The target is the MSHA biogenesis protein MshE, from Gammaproteobacteria.

Target sequence: MKASDIHIEPDDTVVRIRQRVDGVLQEHVMKEKRITSALVLRLKLMSGLDISEKRIPQDGRFSVRVANHDIDIRLSTLPTQFGESVVMRLLDQSAAAIVLTTRACLKKCLLVSAI

Starting minibinder: SPSLAKEFLVYKLKEVLEDREDILEELESGKSATEEFFKLFKKILKKQGYEVEELFSAEEDIKEMKNLIKILKEFIKEVENS

A model of the two together, with the target as the first chain:
Amino acid sequence: MKASDIHIEPDDTVVRIRQRVDGVLQEHVMKEKRITSALVLRLKLMSGLDISEKRIPQDGRFSVRVANHDIDIRLSTLPTQFGESVVMRLLDQSAAAIVLTTRACLKKCLLVSAI
Amino acid sequence: SPSLAKEFLVYKLKEVLEDREDILEELESGKSATEEFFKLFKKILKKQGYEVEELFSAEEDIKEMKNLIKILKEFIKEVENS
């Protein structure tokens, strides 16, 4: 099993992407914090979360189909003083995976806006 | 009353429309950050041995949100004129 956690953590002026690869923590810094909120919005759309709710934790999931199987991605949001943080857990056990594509996320967004 | 129900529906639809226009603006302004993350995400998957195809398109999400907004605007006009 190749499980990996990806953390998207807003800070005062930047957003930090942290991941563990083979036990080694790696970090990527996105310096344009103000435009990085769209990343969280996109991940919420893909995970079927409430894109208008930013003040409570939310949990969702989506799948990415790769050539020979599905990767299930569990996603959690957590409000912080600098914005919403996101944790993505990649699970390489595709037997339980549900395929959610960009189109499926947009269809669910249409459903929510009708309510 | 049917007139009050129509007015309430139009009001709620316009609230949704405004929210979706704000979301579209945010998606457009952050397109490059989203693309940067998904390039990183693809690299992570490739390091774990997966054959990754192009599965994410910020442009498609923006296009679909624009179409939703257009449909919603047209629907609101039809309700107002009914």

All structures and binding outcomes described here come from computational prediction, and none has been measured in an assay.

## Round 1: E26I/A33G

With E26I/A33G, both in the binder's first helix, predicted affinity increases. E26 hydrogen-bonds to target S37, forms a salt bridge with K54 and lies against L41. Isoleucine gives up the polar bonds, keeps L41 and adds A38, a nonpolar pair that plausibly suits it.

At position 33, alanine rests on target I35, whereas glycine only grazes I35 and M30. Binder F37 also gains contact with target M30. Neither mutation can take the credit alone, and the double mutant becomes the current lead.

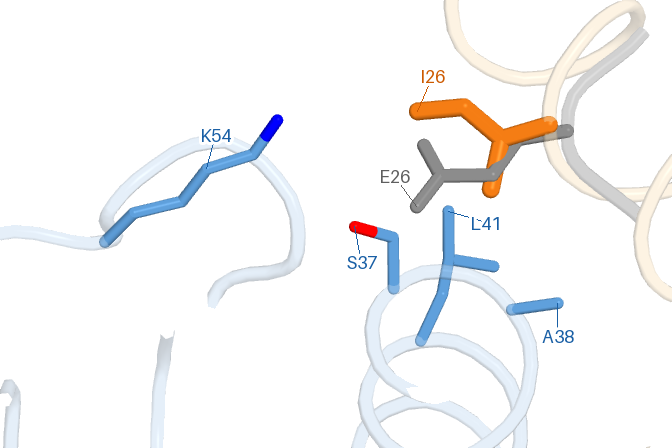
E26I beside target S37, A38, L41 and K54, with the old side chain in gray, the new one in orange and target residues in blue. Here and below, any dashes link polar atoms that lie close in one sampled model; only those that persist from model to model count as bonds in the text.

## Round 2: I26T/L40V

I26T/L40V ranks lower than the current lead and is set aside. Threonine still meets target A38 and L41 and adds S37, but it offers less nonpolar surface than isoleucine. Farther along the helix, L40 spans target I17 and H28, while the shorter valine reaches only H28. Binder Y50 also loses target L90. Thinner hydrophobic contact at either mutated site could account for the decline.

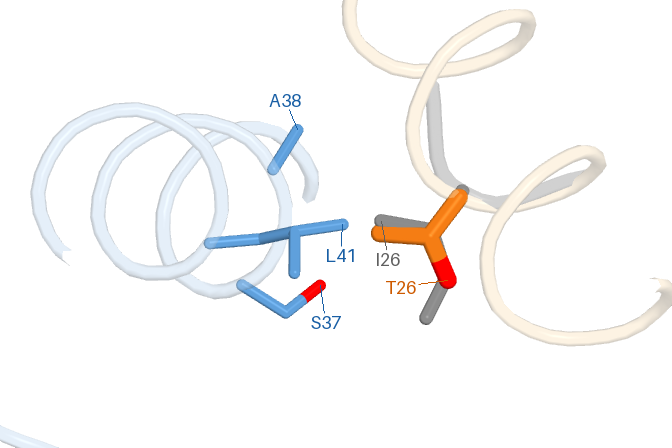
I26T with target S37, A38 and L41, the old binder laid onto the new pose.

## Round 3: F38I/Q48W

Computed binding goes down sharply with F38I/Q48W. In the current lead, F38 sits against target L43 and M46, and Q48 touches target A3 and hydrogen-bonds to its backbone. The variant cannot be placed reliably on the target, so its contacts are unknown. Losing a ring at 38 or fitting a bulky one at 48 could be responsible, and the pair is dropped.

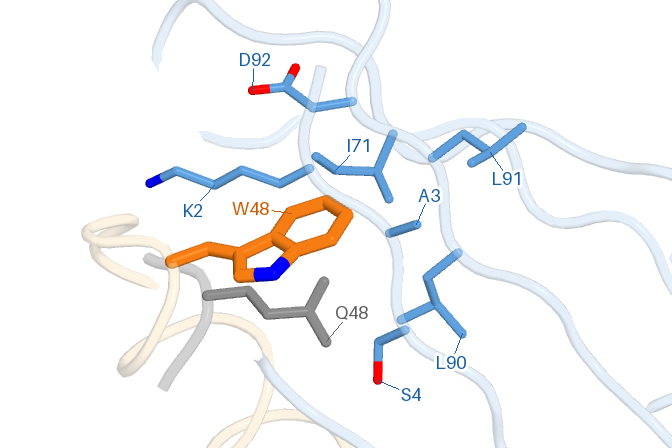
Q48W with target K2, A3, S4, I71, L90, L91 and D92.

## Round 4: I23A

I23A is predicted to bind much better. In the first helix, I23 touches I51 in a target loop, while alanine contacts L41 on the target's helix. Binder T34 gains target A38 and L39, and binder F56 loses its nonpolar contact with R42. The smaller side chain may let the two helices settle together more closely. This variant is the new lead.

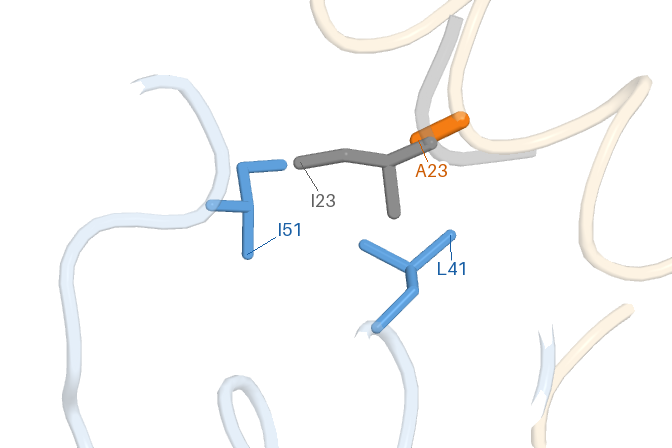
I23A with target L41 and I51, the old binder superimposed on the new pose.

## Round 5: F38L/E53D

F38L/E53D is predicted to be strongly deleterious and is not kept. F38 nestles among target L39, R42, L43 and M46, but leucine holds none of them consistently. Binder T34 also loses target A38 and L39, and binder F41 loses V64.

In the binder's loop, E53 lies along target R65, V66 and A67, with hydrogen bonds to the backbones of R65 and A67. The shorter aspartate retains only R65, including the bond between backbones. Both mutations remove contacts, so either may contribute.

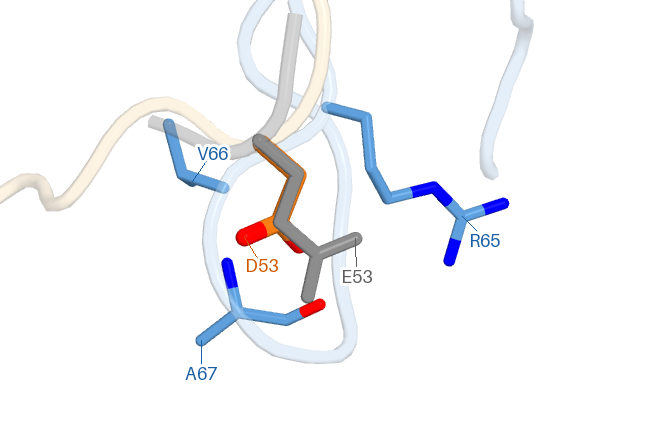
E53D beside target R65, V66 and A67.

## Round 6: R20Q/F37M

Predicted affinity decreases steeply for R20Q/F37M, and the current lead stays. R20 leans on target I51, while F37 occupies a hydrophobic pocket formed by target I8, I17, M30, L39 and M88. The variant yields no trustworthy complex. Flexible methionine may fill that pocket less well than a rigid ring, although the change at 20 cannot be ruled out.

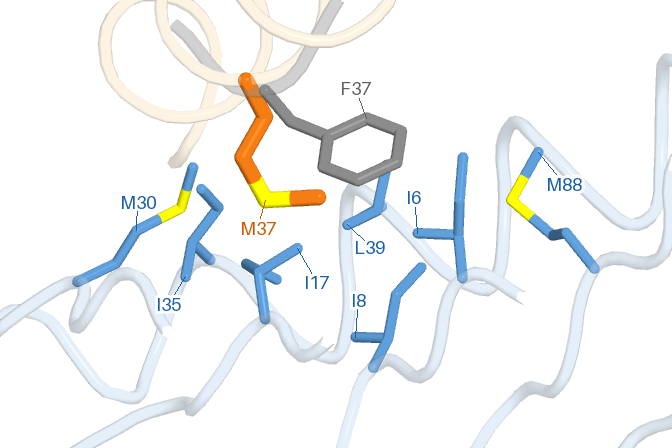
F37M with target I6, I8, I17, M30, I35, L39 and M88, the variant laid onto the earlier design's pose.

## Round 7: Y50F

Y50F is predicted to bind worse. From the binder's loop, Y50 sets its ring against target V66, I71 and L90 and hydrogen-bonds to D92. Phenylalanine keeps the three hydrophobic neighbors and adds M1, but loses D92. Because the side chains differ only by a hydroxyl, that hydrogen bond is the likely advantage of tyrosine, which is retained.

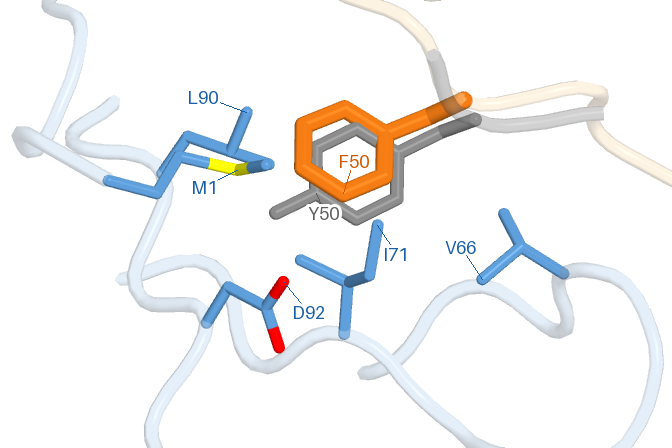
Y50F among target M1, V66, I71, L90 and D92.

## Round 8: T34Y

The T34Y variant ranks far lower and is discarded. T34 fits against A38 and L39 of the target's helix, whereas tyrosine meets I35 and A38. Binder I26 and L27 both lose target L41, and binder F38 loses L43. A new salt bridge from binder D19 to target K54 and a contact from Y50 to target H69 do not compensate. The large ring probably wedges the helices apart.

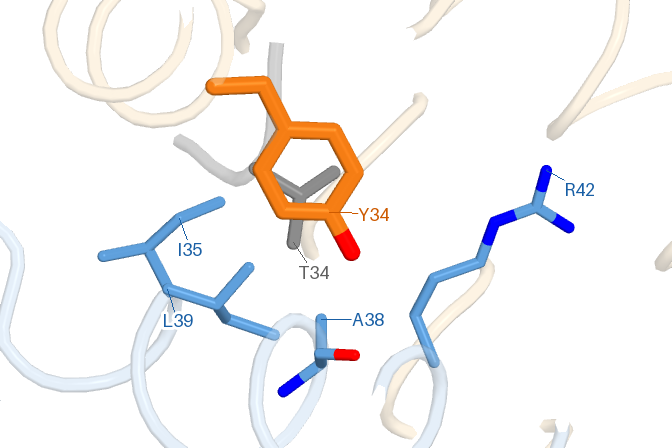
T34Y with target I35, A38, L39 and R42.

## Round 9: F38Y

With F38Y, computed binding goes down. Phenylalanine engages target L39, R42, L43 and M46, but tyrosine merely brushes R42 and M46. As in round 5, binder T34 loses target A38 and L39, and F41 loses V64. Binder E36 and K47 gain hydrogen bonds to target H28 and Q26, and F41 reaches L90, without making up the difference.

This largely nonpolar site seems to have no place for a hydroxyl. The declines in variants carrying isoleucine or leucine here also fit a preference for phenylalanine, which stays.

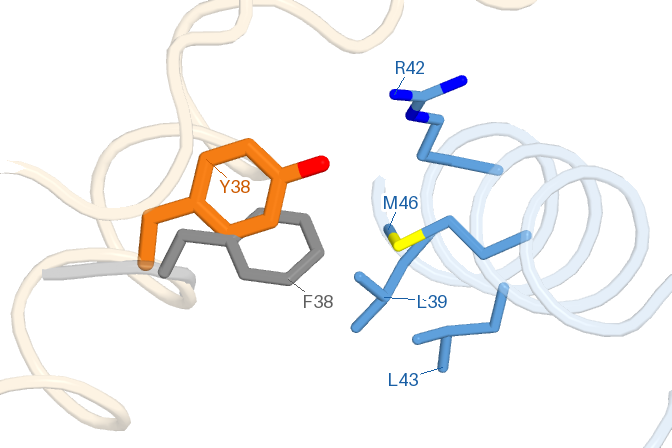
F38Y next to target L39, R42, L43 and M46.

## Round 10: L13M/A58K

L13M/A58K brings a large decrease in predicted affinity and is left behind. L13, in the first helix, touches A114 near the target's C-terminus, and methionine finds no lasting partner. Position 58, in the second helix, only skims target R42 as either residue, and binder Q48 gains target K2. Lysine could be repelled by the nearby arginine, but these modest contact changes do not explain so large an effect.

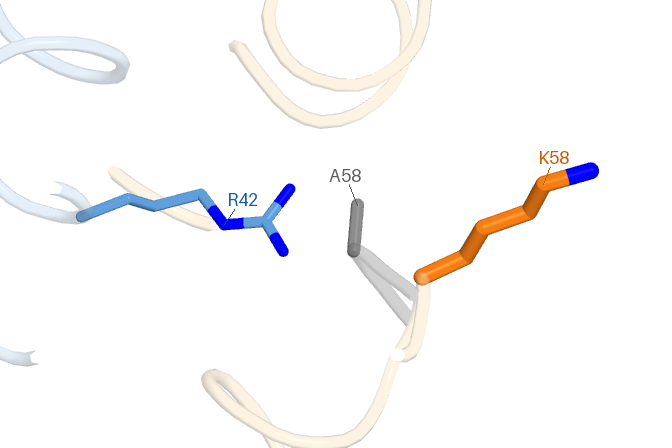
A58K near target R42.

## Round 11: E36Q/I44A

E36Q/I44A is predicted to bind much worse, so the current lead is unchanged. E36 lies against target M30, and I44 covers I6 and Q19 on the target's strands. No dependable binding geometry emerges for the variant. Trimming isoleucine to alanine could leave a hydrophobic gap, though the lost charge at 36 may matter too.

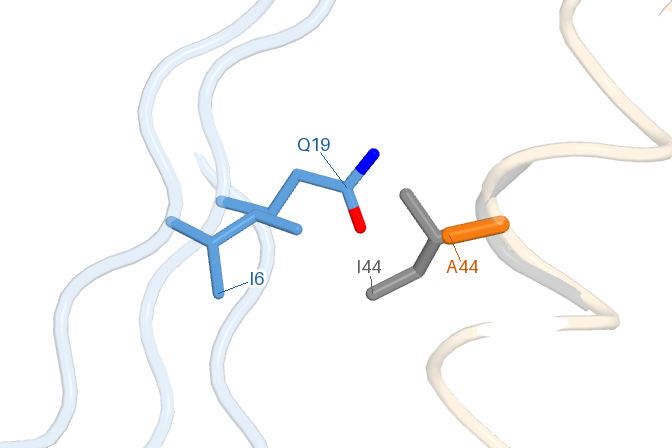
I44A with target I6 and Q19.

## Round 12: V16S

V16S is predicted to be neutral. V16, in the first helix, makes only glancing contact with target L110, and serine makes none that persists. The position appears too peripheral for this change in polarity to matter. Valine remains in the current lead.

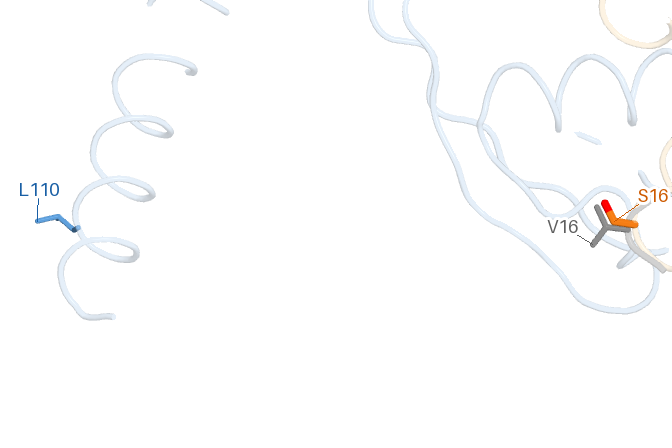
V16S near target L110.

## Round 13: L68W

Computed binding stays about level with L68W, which is not adopted. In the second helix, L68 touches L106 and L110 near the target's C-terminus. Tryptophan keeps L110 and exchanges L106 for L111. The extra hydrophobic bulk is accommodated but brings no evident gain.

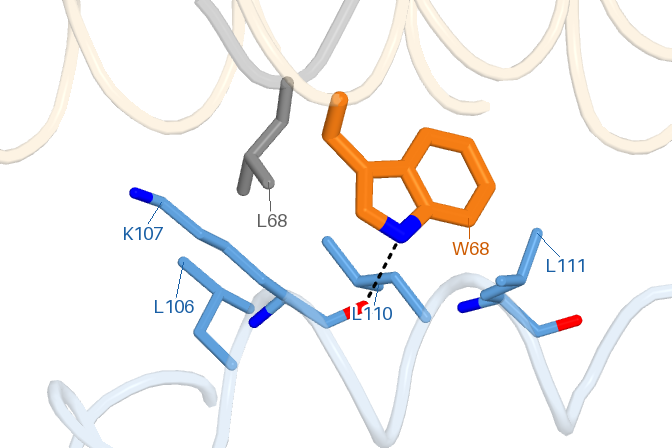
L68W with target L106, K107, L110 and L111.

## Round 14: L68V

L68V ranks higher and becomes the current lead. Valine gives up leucine's contacts with target L106 and L110 without forming stable replacements, and binder Y50 loses target L90. The contacts do not explain the improvement. Together with the tryptophan result, it suggests that touching this end of the target contributes little.

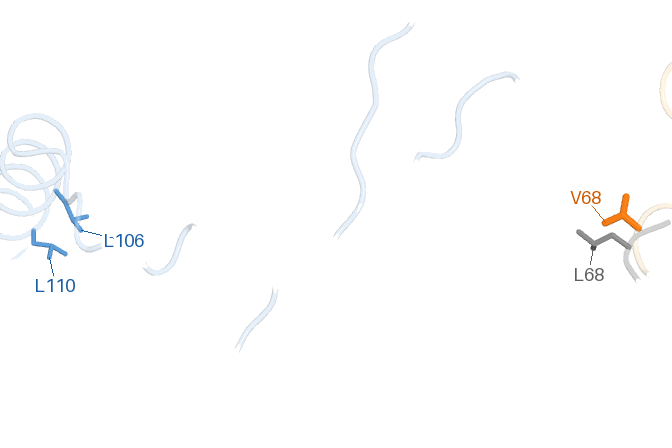
L68V with target L106 and L110.

## Round 15: F56Q/E64D

F56Q/E64D is predicted to be beneficial and is carried forward. Loop position 56 hydrogen-bonds to target R42 through its backbone, which glutamine does just as phenylalanine did. Position 64, in the second helix, has no persistent target contact before or after. Binder Y50 regains target L90, while binder L45 loses L90 and E53 loses V66. Replacing a poorly buried ring with a polar group may help, but the contacts give no clear cause, and the two mutations are not separated.

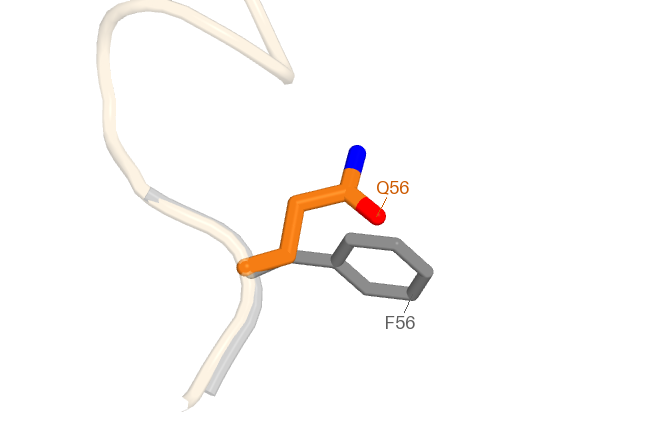
F56Q, with no target residue close enough to be drawn.

## Round 16: R20F/L40H

Predicted affinity decreases with R20F/L40H, and neither mutation is kept. Phenylalanine preserves arginine's contact with target I51 and adds L110. Histidine meets target I17 and H28, as leucine does. Binder L45 and E53 gain target L90 and A67, while binder M65 loses target L45. A polar ring may suit I17 less well than leucine, just as valine fell short of it in round 2, but position 40 is not changed alone in either case.

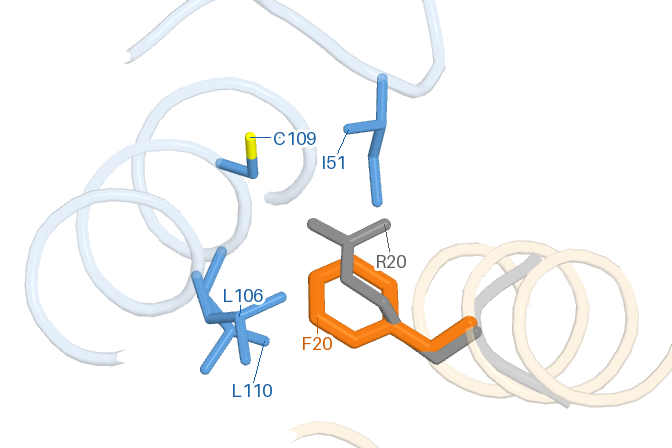
R20F with target I51, L106, C109 and L110, the old binder overlaid on the new pose.

## Round 17: F37Q

F37Q is predicted to be deleterious, and phenylalanine stays. The ring contacts target I8, I17, M30 and L39, while glutamine keeps only M30 and L39. Binder A23, E36 and L40 also lose target L41, M30 and I17, respectively, although binder F41 gains I8 and binder L45 gains L90. A polar amide is probably a poor filler for this greasy pocket. The methionine variant of round 6 is also consistent with a need for the ring.

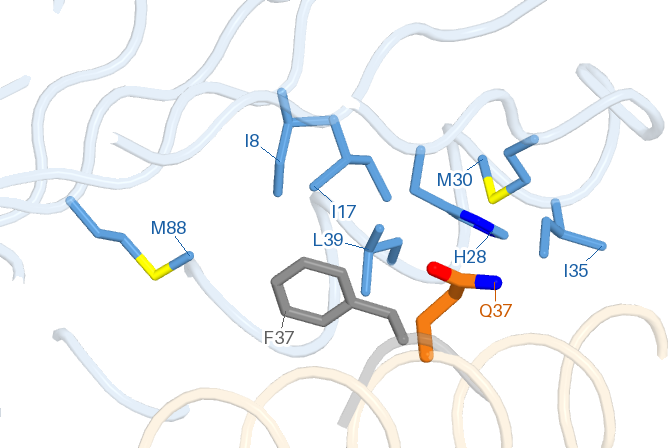
F37Q with target I8, I17, H28, M30, I35, L39 and M88.

## Round 18: Q48N

Q48N ranks about the same as the current lead and is not taken up. Late in the first helix, glutamine touches target A3, whereas asparagine hydrogen-bonds to S4. Either amide seems to suit the target's N-terminal loop.

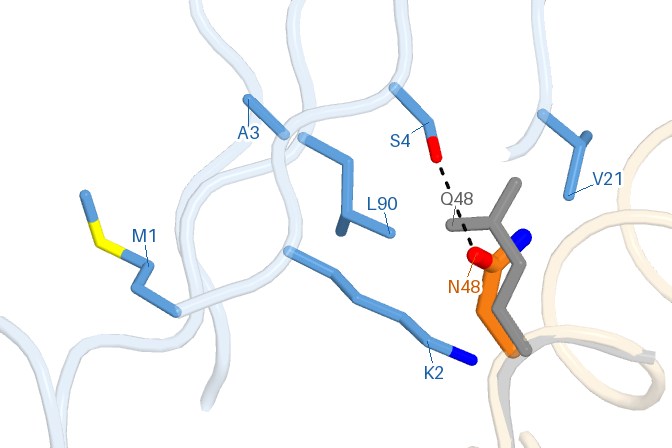
Q48N with target M1, K2, A3, S4, V21 and L90.

## The final design

The best design overall comes from round 15 and carries I23A/E26I/A33G/F56Q/E64D/L68V. It is predicted to bind much better than the starting minibinder, and its interface is modelled with confidence.

Final sequence: SPSLAKEFLVYKLKEVLEDREDALEILESGKSGTEEFFKLFKKILKKQGYEVEELQSAEEDIKDMKNVIKILKEFIKEVENS

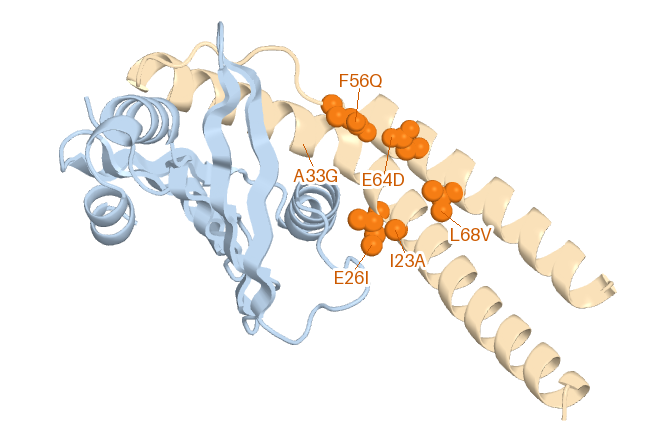
The final complex, with the target in pale blue, the binder in pale orange and side chains that differ from the start as orange spheres.

## What the predictions favor

The predictions favor a hydrophobic face on the binder's first helix. Phenylalanine is preferred at 37, against target I8, I17, M30 and L39, and at 38, against L39, R42, L43 and M46. Binder L40, F41 and I44 extend this face over the target's strands, though none was tested alone. Where the binder meets target A38 and L41, close fit appears to matter, with alanine at 23, compact threonine at 34 and, on evidence from paired mutations, isoleucine at 26.

Polar interactions frame this core. Tyrosine is favored at 50 for its hydrogen bond to target D92, and either amide serves at 48. In the final model, binder E53 pairs backbones with target R65. Target R42 forms salt bridges with binder E35 and D61 and hydrogen bonds with T34 and the backbones of 56 and 57.

The changes to avoid are added bulk at 23 or 34, a polar group at 37 or 38, and loss of the hydroxyl at 50. Extra hydrophobic bulk facing the target's C-terminus brings no predicted benefit, and the smaller valine ranks best at 68.